The target is UPF0125 protein H0T80_00200 from a Betaproteobacteria bacterium.

Target sequence: MIAETLAATVAYAAPGIEELVAVTLPVNATVGQAVAKSGLVERLKLHDQELEVAIFGQRARLDTPLANGDRIELTRALLADPKDVRRARARRSG

Starting nanobody (VHH), numbered sequentially along the chain: EVQLQASGGGLVQAGGSLRLSCAASGSNVFAGPAAWYRQSPGKERELVAKSLAGITKYADSVKGRFTISNDAAKNTVDLQMNSLKPEDTAVYYCNAGPPIRISFRPTPDDVWGQGTQVTVSS

Predicted structure:
Amino acid sequence: MIAETLAATVAYAAPGIEELVAVTLPVNATVGQAVAKSGLVERLKLHDQELEVAIFGQRARLDTPLANGDRIELTRALLADPKDVRRARARRSG
Amino acid sequence: EVQLQASGGGLVQAGGSLRLSCAASGSNVFAGPAAWYRQSPGKERELVAKSLAGITKYADSVKGRFTISNDAAKNTVDLQMNSLKPEDTAVYYCNAGPPIRISFRPTPDDVWGQGTQVTVSS
């Protein structure tokens, strides 16, 4: 099978706002490209917000490759605590 | 370790053009948010343009004249500046944010380049 495109859904929900946008993208597209294609940031004027992205409830990076049928969820970002990141790295290192 | 290196500044007459370029060393930071900021003497640093996987935001004062573009394969972000005005005179700084957020404001986790001076004479 020659895979040409994939379909994904980008969702945003906040009090009084629920948006769900289907997008079609090339097979090697990323989470960030899906968000951009959805137009939600521009349409909902979210430029001043900090948003995290998740796929099926699991936090994702903007450069994460998409799979067909992925639902990308835009949520308000909780500020990452640098101490938590350093502690996690220290525990893993040793 | 990520380092950003900005270049392309200089002296140009009003109405002219310049292209700024920012190269990242180390990891692929320009898969995440990439931006250009500027700072004039006596003023706060302000956003000029930001790109976030194809989502762009421009300061109102530069819309239609400046274009941000990033090339994740080259790990660079450029700012094409056309129709330059004396008011565009500033030190321009490139900026990269972590690829885990959609954010159009700088955060403590951002990486900054050294500034490059742009001077527009009338």
């Amino acid at each position: 099978m020659i895979a040409e495109t994939l379909a994904a859904t980008v969702a945003y929900a906040a009090p009084g706002i629920e948006e769900l946008v289907a997008v079609t993208l090339p097979v090697n597209a990323t989470v960030g490209q899906a968000v951009a294609k959805s137009g939600l940031v521009e349409r909902l004027k979210l430029h001043d917000q900090e948003l995290e992205v998740a796929i099926f409830g699991q936090r994702a990076r903007l450069d994460t490759p998409l799979a067909n049928g992925d639902r990308i969820e835009l949520t308000r970002a909780l500020l990452a605590d640098p101490k938590d990141v350093r502690r996690a790295r220290a525990r893993r290192s040793g | 370790e990520v380092q950003l290196q900005a270049s392309g500044g200089g002296l140009v007459q009003a109405g002219g053009s310049l292209r700024l370029s920012c190269a990242a060393s180390g990891s692929n930071v320009f898969a995440g948010p990439a931006a250009w900021y500027r700072q004039s003497p006596g003023k706060e640093r302000e956003l000029v343009a930001k790109s976030l996987a194809g989502i762009t935001k421009y300061a109102d004062s530069v819309k239609g004249r400046f274009t941000i573009s990033n090339d994740a394969a080259k790990n660079t972000v450029d700012l094409q500046m056309n129709s330059l005005k004396p008011e565009d005179t500033a030190v321009y700084y490139c900026n990269a944010g972590p690829p885990i957020r959609i954010s159009f404001r700088p955060t403590p986790d951002d990486v900054w380049g050294q500034g490059t001076q742009v001077t527009v004479s009338s």

All structures and outcomes here are computed predictions, and none has been checked by experiment.

## Mutant 1: I55R

Once I55R is made, the predicted interaction is undermined. Ile55 in CDR2 rests against the target's Ala36, Val41 and Glu42, and with arginine there is no reliable binding pose. A long, charged side chain probably suits this partly nonpolar patch poorly. The starting design remains the baseline.

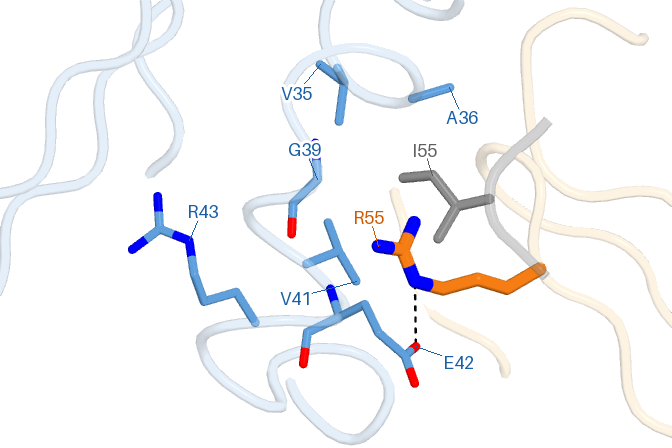
I55R near target Ala36, Val41 and Glu42, with the old side chain gray, the new one orange and target residues blue. Dashes in these pictures mark polar contacts in a single prediction; only those that persist from model to model count as bonds in the text.

## Mutant 2: K57R

Introduced into CDR2, K57R has essentially no effect on predicted binding. Lys57 forms a salt bridge with the target's Asp48, whereas arginine lies against its His47, and binder Pro99 gains contact with target Arg61. It looks like an even trade, and Lys57 stays.

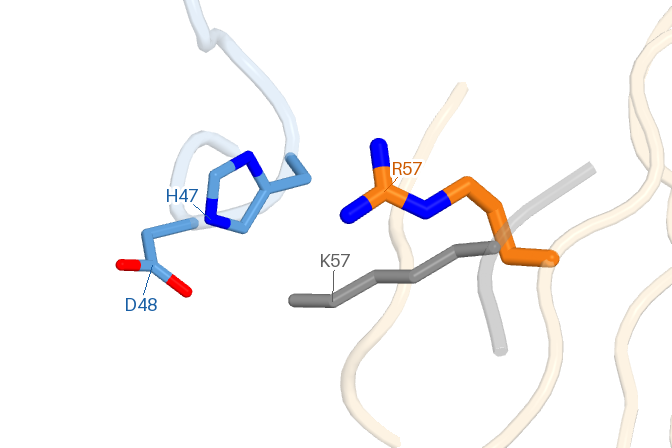
K57R with target His47 and Asp48.

## Mutant 3: I102W

I102W leaves modelled binding about where it is. Ile102 in CDR3 touches target Val35, Val53 and Leu62. Tryptophan keeps Val35 and reaches Gly32, Ala36, Val41 and Leu51 instead of the other two. Both make a backbone hydrogen bond to target Leu51, so the extra bulk seems tolerated but unrewarded. Ile102 is retained.

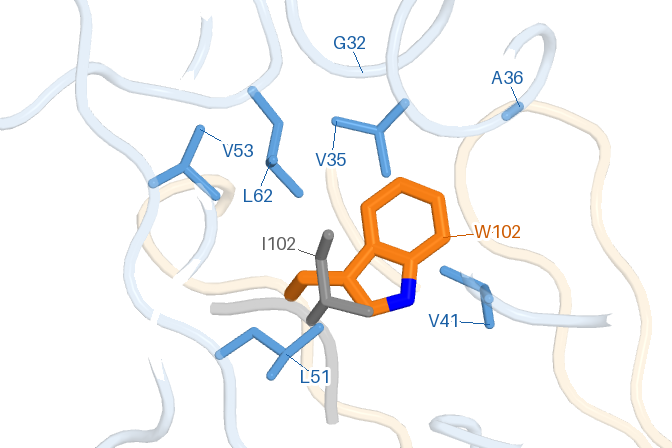
I102W among target Val35, Val41, Leu51, Val53 and Leu62.

## Mutant 4: R101N

With R101N, the binder's predicted hold loosens. Arg101 in CDR3 makes a salt bridge with target Glu50, which the short, neutral asparagine cannot replace. That loss may be why the mutant finds no convincing pose, and the swap is dropped.

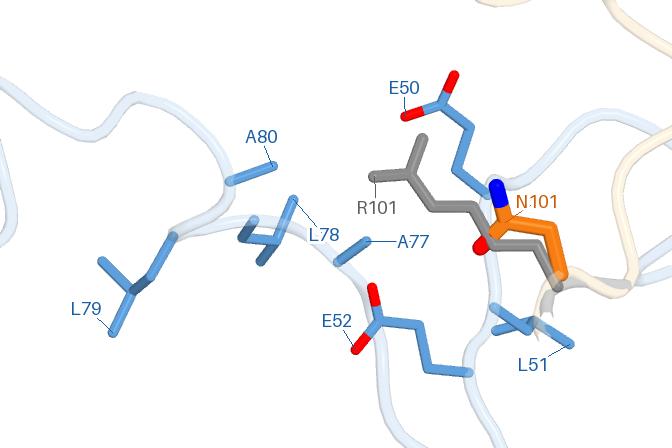
R101N near target Glu50, Glu52 and Ala77.

## Mutant 5: A53D

For A53D, predicted affinity declines. Ala53 in CDR2 sits against Gly32 in a target helix, and the aspartate version cannot be placed with confidence. Burying a carboxylate there without a charged partner is probably costly. The baseline is unchanged.

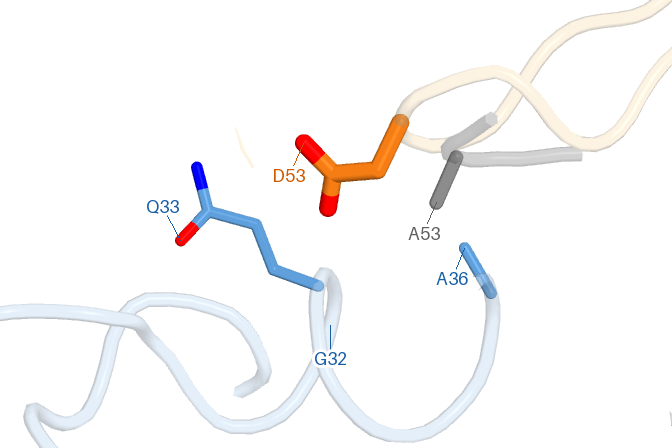
A53D beside target Gly32, Gln33 and Ala36.

## Mutant 6: L52F/K57Y/R101N

Carrying L52F/K57Y/R101N, the binder is expected to bind more loosely. Leu52 in CDR2 only grazes target Leu62, but the other swaps remove the salt bridges to target Asp48 and Glu50, and no dependable pose emerges. R101N is harmful alone and could be enough to explain this. None of the three is kept.

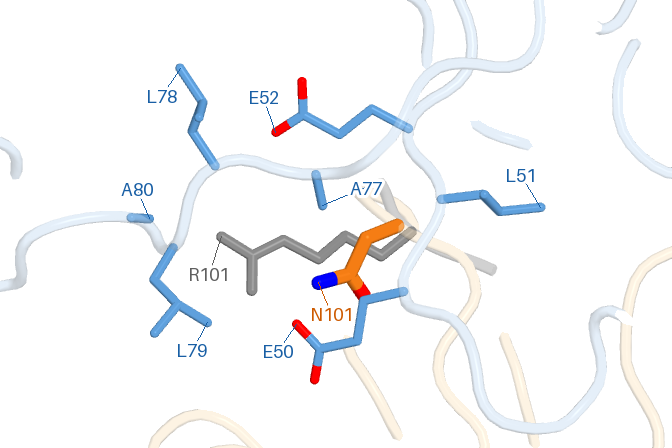
R101N near target Glu50 and Glu52, with the mutant laid onto the earlier pose.

## Mutant 7: A53F/P98K/I100N

Once A53F/P98K/I100N is made, the modelled interaction is strengthened. Where Ala53 reaches only target Gly32, Phe53 also covers Val35, Ala36, Val41 and Leu62. In CDR3, Asn100 replaces an isoleucine that hardly engages, adding a hydrogen bond to target Glu52 and a backbone pairing with target Val53. Binder position 98 has no steady contact before or after.

Hydrophobic filling and hydrogen bonding are both plausible contributors, but the credit cannot be divided. All three swaps enter the baseline.

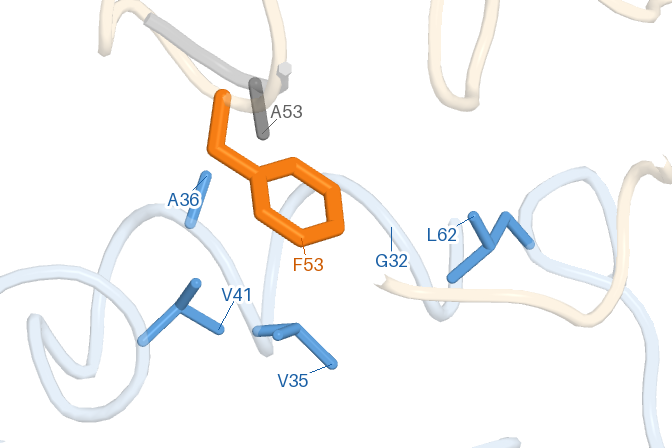
A53F with target Gly32, Val35, Ala36, Val41 and Leu62, the old binder laid onto the new pose.

## Mutant 8: P99N

Introduced into this baseline, P99N improves predicted binding. Asn99 in CDR3 keeps proline's backbone hydrogen bond with target Leu62 and exchanges contact with target Arg61 for a hydrogen bond to Asp63. The new bond may outweigh losses elsewhere, including the one between binder Asn100 and target Glu52. P99N is carried forward.

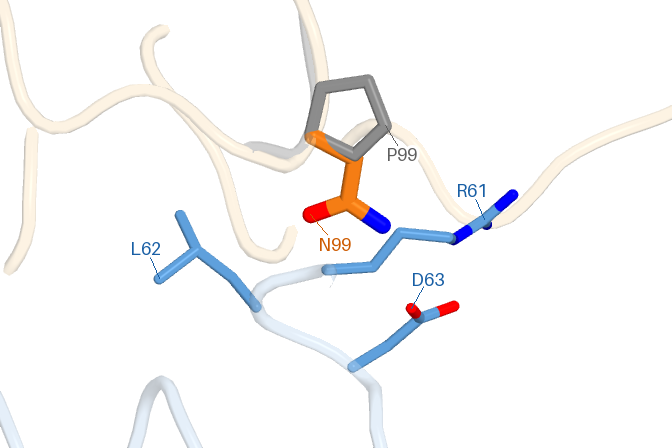
P99N with target Arg61, Leu62 and Asp63.

## Mutant 9: A31G/L52F

What A31G/L52F does to predicted binding is weaken it sharply. Ala31 in CDR1 leans on target Leu62 and Asp63, while binder Leu52 has no steady contact. Removing a methyl from one and adding a ring to the other leaves no trustworthy pose. Either or both could be responsible, and the pair is discarded.

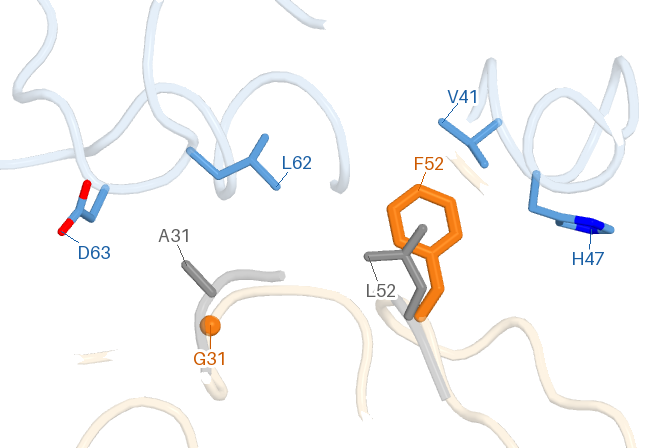
A31G/L52F laid onto the earlier pose, with target Val41, His47, Leu62 and Asp63.

## Mutant 10: F53L

With F53L, the modelled hold tightens. Leucine touches less of the target than phenylalanine, keeping just Gly32 and Val35. However, binder Ile102 regains contact with target Leu62, and binder Arg105 hydrogen-bonds to the backbone of target Asp48. The smaller hydrophobe may let CDR3 settle better. Leu53 joins the baseline.

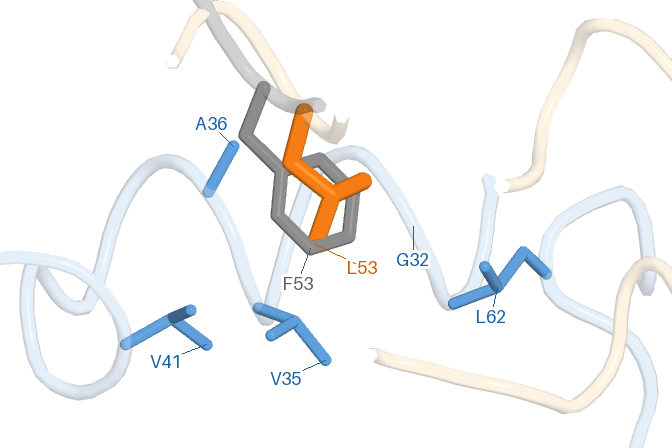
F53L against target Gly32, Val35, Ala36, Val41 and Leu62.

## Mutant 11: N99G

For N99G, computed affinity declines steeply. Glycine keeps the backbone bond to target Leu62 but loses asparagine's contacts with Arg61 and Asp63. The pose shifts, and binder Ala31 leaves target Leu62 and Asp63 for Gln33. In this baseline the Asn99 side chain appears to anchor the binder, and it stays.

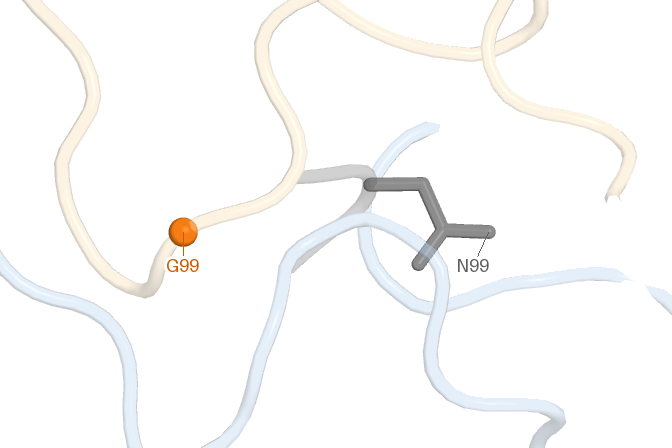
N99G, with the old binder laid onto the new pose and no target residue close enough to draw.

## Mutant 12: L52F

Given L52F alone, the binder is predicted to bind far more loosely. Leu52 brushes target His47, whereas the ring goes to target Leu62. Binder Ala31 loses its own contact with Leu62, and CDR3 loses contacts with target Leu74 and Gln49. In this pose, the ring may compete with Ala31 for the same surface. The swap is not kept.

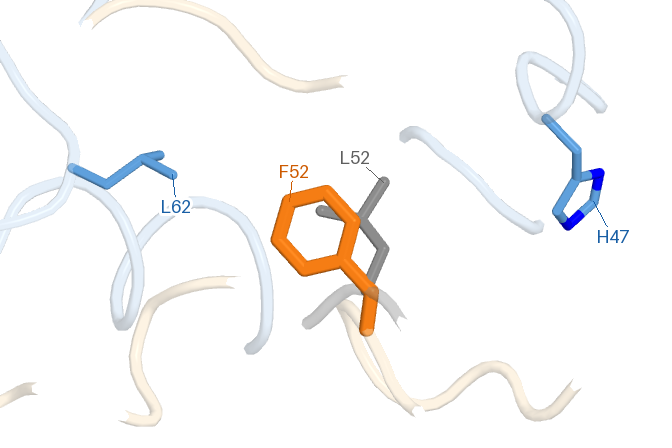
L52F with target His47 and Leu62.

## Mutant 13: A31G/N99G

Once A31G/N99G is made, the predicted interaction is strengthened. The pose shifts, and Gly31 gives up alanine's contacts for a backbone hydrogen bond with target Gln33. Gly99 keeps its backbone bond to target Leu62, which binder Pro33 now touches too, and binder Ser27 takes over hydrogen bonding to target Asp63.

Since N99G alone is very damaging, its effect depends on position 31. Losing that methyl probably lets CDR1 seat closely in the shifted pose. Both glycines enter the baseline.

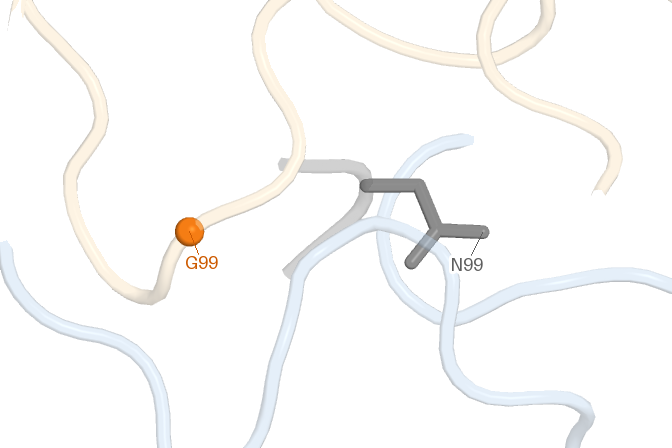
N99G in the double mutant, with the old binder laid onto the new pose and no target residue drawn.

## Mutant 14: L52F/K98P/G99P

Introduced together, L52F/K98P/G99P severely impairs modelled binding. Binder Lys98 and Gly99 both make backbone hydrogen bonds with target Leu62, while Leu52 skims target Val41. The mutant has no credible pose. Adjacent prolines remove amide hydrogens and stiffen the loop, which could disrupt that pairing, though this mutant isolates no swap. The baseline stands.

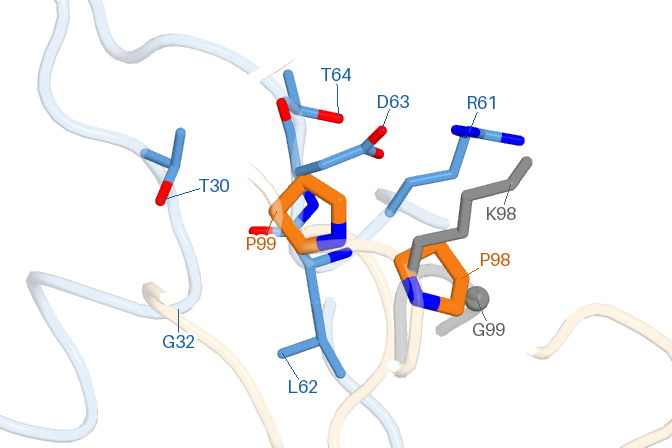
K98P/G99P laid onto the earlier pose, near target Arg61, Leu62 and Asp63.

## Mutant 15: L52K

L52K weakens predicted binding greatly. Leucine's glancing contact with target Val41 becomes an equally faint one with His47, and the bond between binder Gly31 and target Gln33 disappears. Lysine finds no salt bridge, so its charge is probably a liability beside this nonpolar surface. It is rejected.

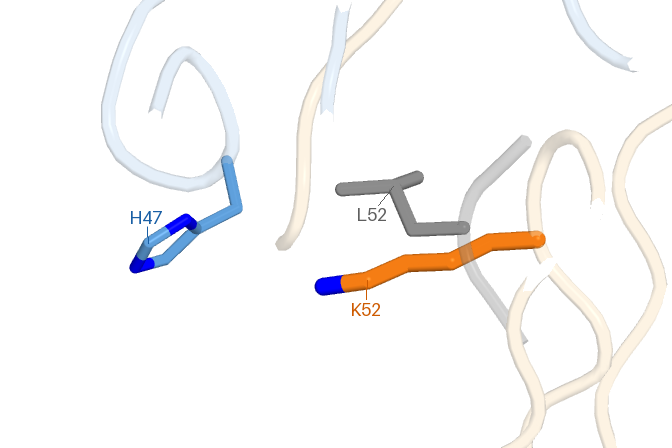
L52K beside target His47.

## Mutant 16: R101N/R105N

With R101N/R105N, the computed hold loosens drastically. Both CDR3 arginines form salt bridges with target Glu50, and Arg101 also pairs with Glu52. Without them the binder has no well-defined pose. As with R101N alone, this suggests that the acidic patch favors positive charge. Both arginines stay.

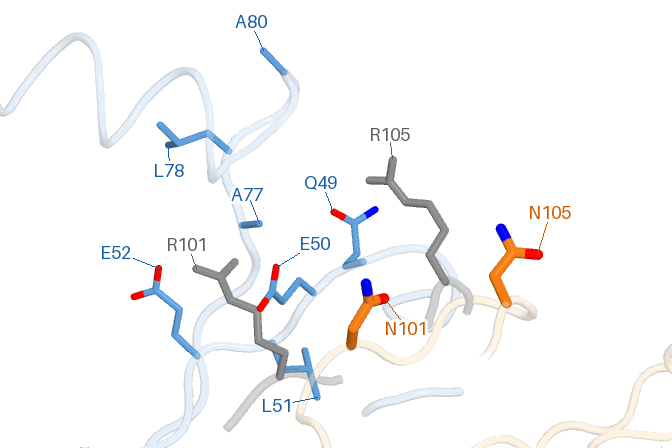
R101N/R105N near target Gln49, Glu50, Glu52 and Ala80.

## Mutant 17: V29S

For V29S, predicted affinity falls a long way. Val29 in CDR1 lies against target Asp63, while serine makes no lasting contact. Binder Ser27 also loses Asp63, and binder Lys98 loses its backbone bond to target Leu62. Valine may brace the neighboring loops, and it is retained.

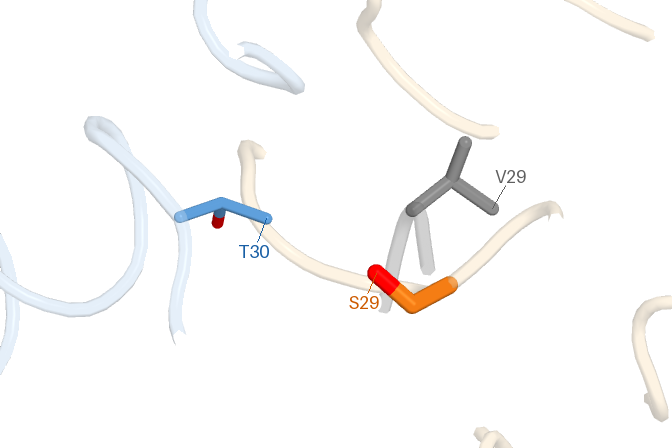
V29S near target Thr30, with the old binder laid onto the new pose.

## Mutant 18: N100Y

Carrying N100Y, the binder is expected to bind much as before. Tyrosine keeps the backbone bond to target Val53 and the contact with Arg59, and spreads onto Ala60 and Arg61. The added surface brings no clear gain, hinting that the backbone bond matters more. Asn100 stays.

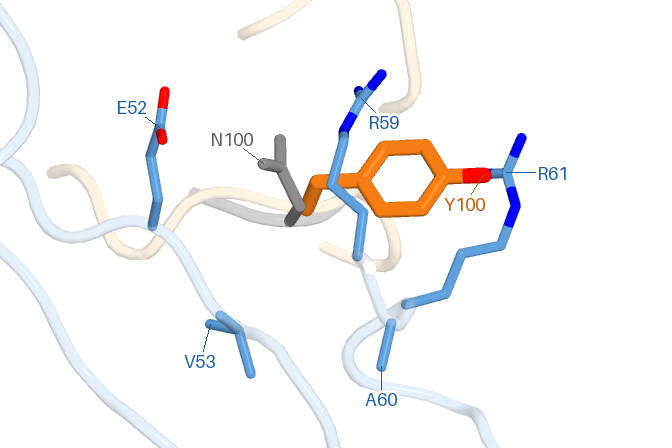
N100Y with target Val53, Arg59, Ala60 and Arg61.

## Mutant 19: L52F

Once L52F is made in the current baseline, the predicted interaction is strengthened. Leu52 scarcely reaches target Val41, but Phe52 settles against both Val41 and His47. Binder Asn100 also gains hydrogen bonds to the backbone of target Val53 and Ala60. The swap is kept.

Only A31G/N99G separates this from mutant 12, where the ring goes to Leu62, so the shifted pose probably offers it a better site. This also points to the prolines as the problem in mutant 14.

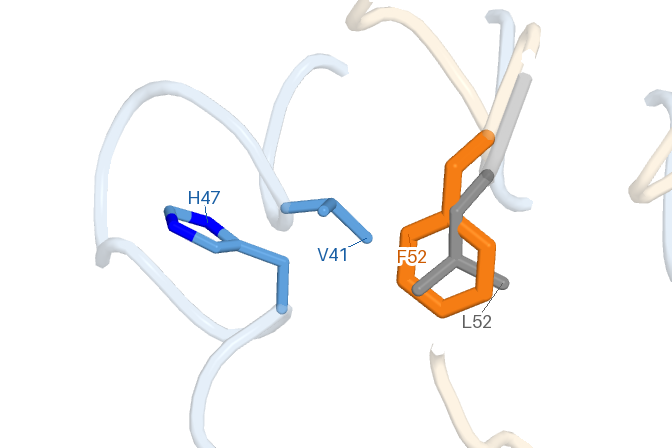
L52F with target Val41 and His47.

## What the target favors

The best design carries A31G/L52F/A53L/P98K/P99G/I100N and is predicted to bind far better than the starting nanobody.

Final sequence: EVQLQASGGGLVQAGGSLRLSCAASGSNVFGGPAAWYRQSPGKERELVAKSFLGITKYADSVKGRFTISNDAAKNTVDLQMNSLKPEDTAVYYCNAGKGNRISFRPTPDDVWGQGTQVTVSS

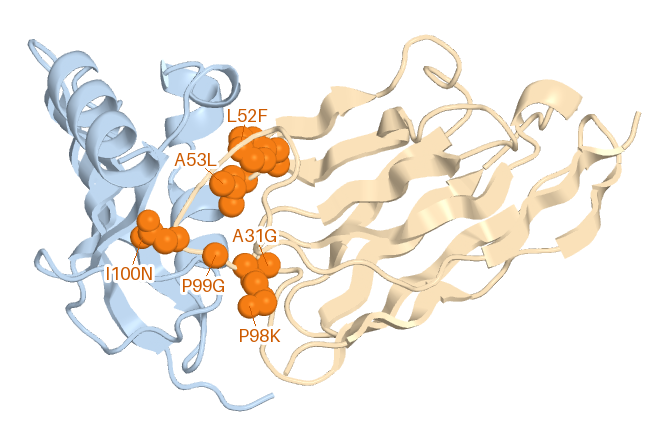
The final complex, with the target pale blue, the binder pale orange and side chains that differ from the start as orange spheres.

The predictions favor hydrophobic side chains in CDR2. Binder Phe52, Leu53 and Ile55 cover the target surface around Gly32, Val35, Val41 and His47. Leucine does better than phenylalanine at 53, and the charged swaps tried at these three positions all do worse.

In CDR3, they favor a backbone free to hydrogen-bond, with Lys98 and Gly99 pairing with target Leu62, Asn100 with target Val53, and Ile102 with target Leu51. Larger aromatics at 100 and 102 add no clear benefit, and prolines at both 98 and 99 are best avoided. Keeping the arginines near target Glu50 and Glu52 is favored too, although Arg105 is never changed alone and the final model shows Arg101 against target Ala77 without a steady salt bridge.

In CDR1, the preference is for valine over serine at 29, apparently supporting Ser27 on target Asp63, and for Gly31 paired with Gly99. These preferences are coupled: glycine at 99 hurts predicted binding while Ala31 is present, and phenylalanine at 52 helps only with both glycines in place.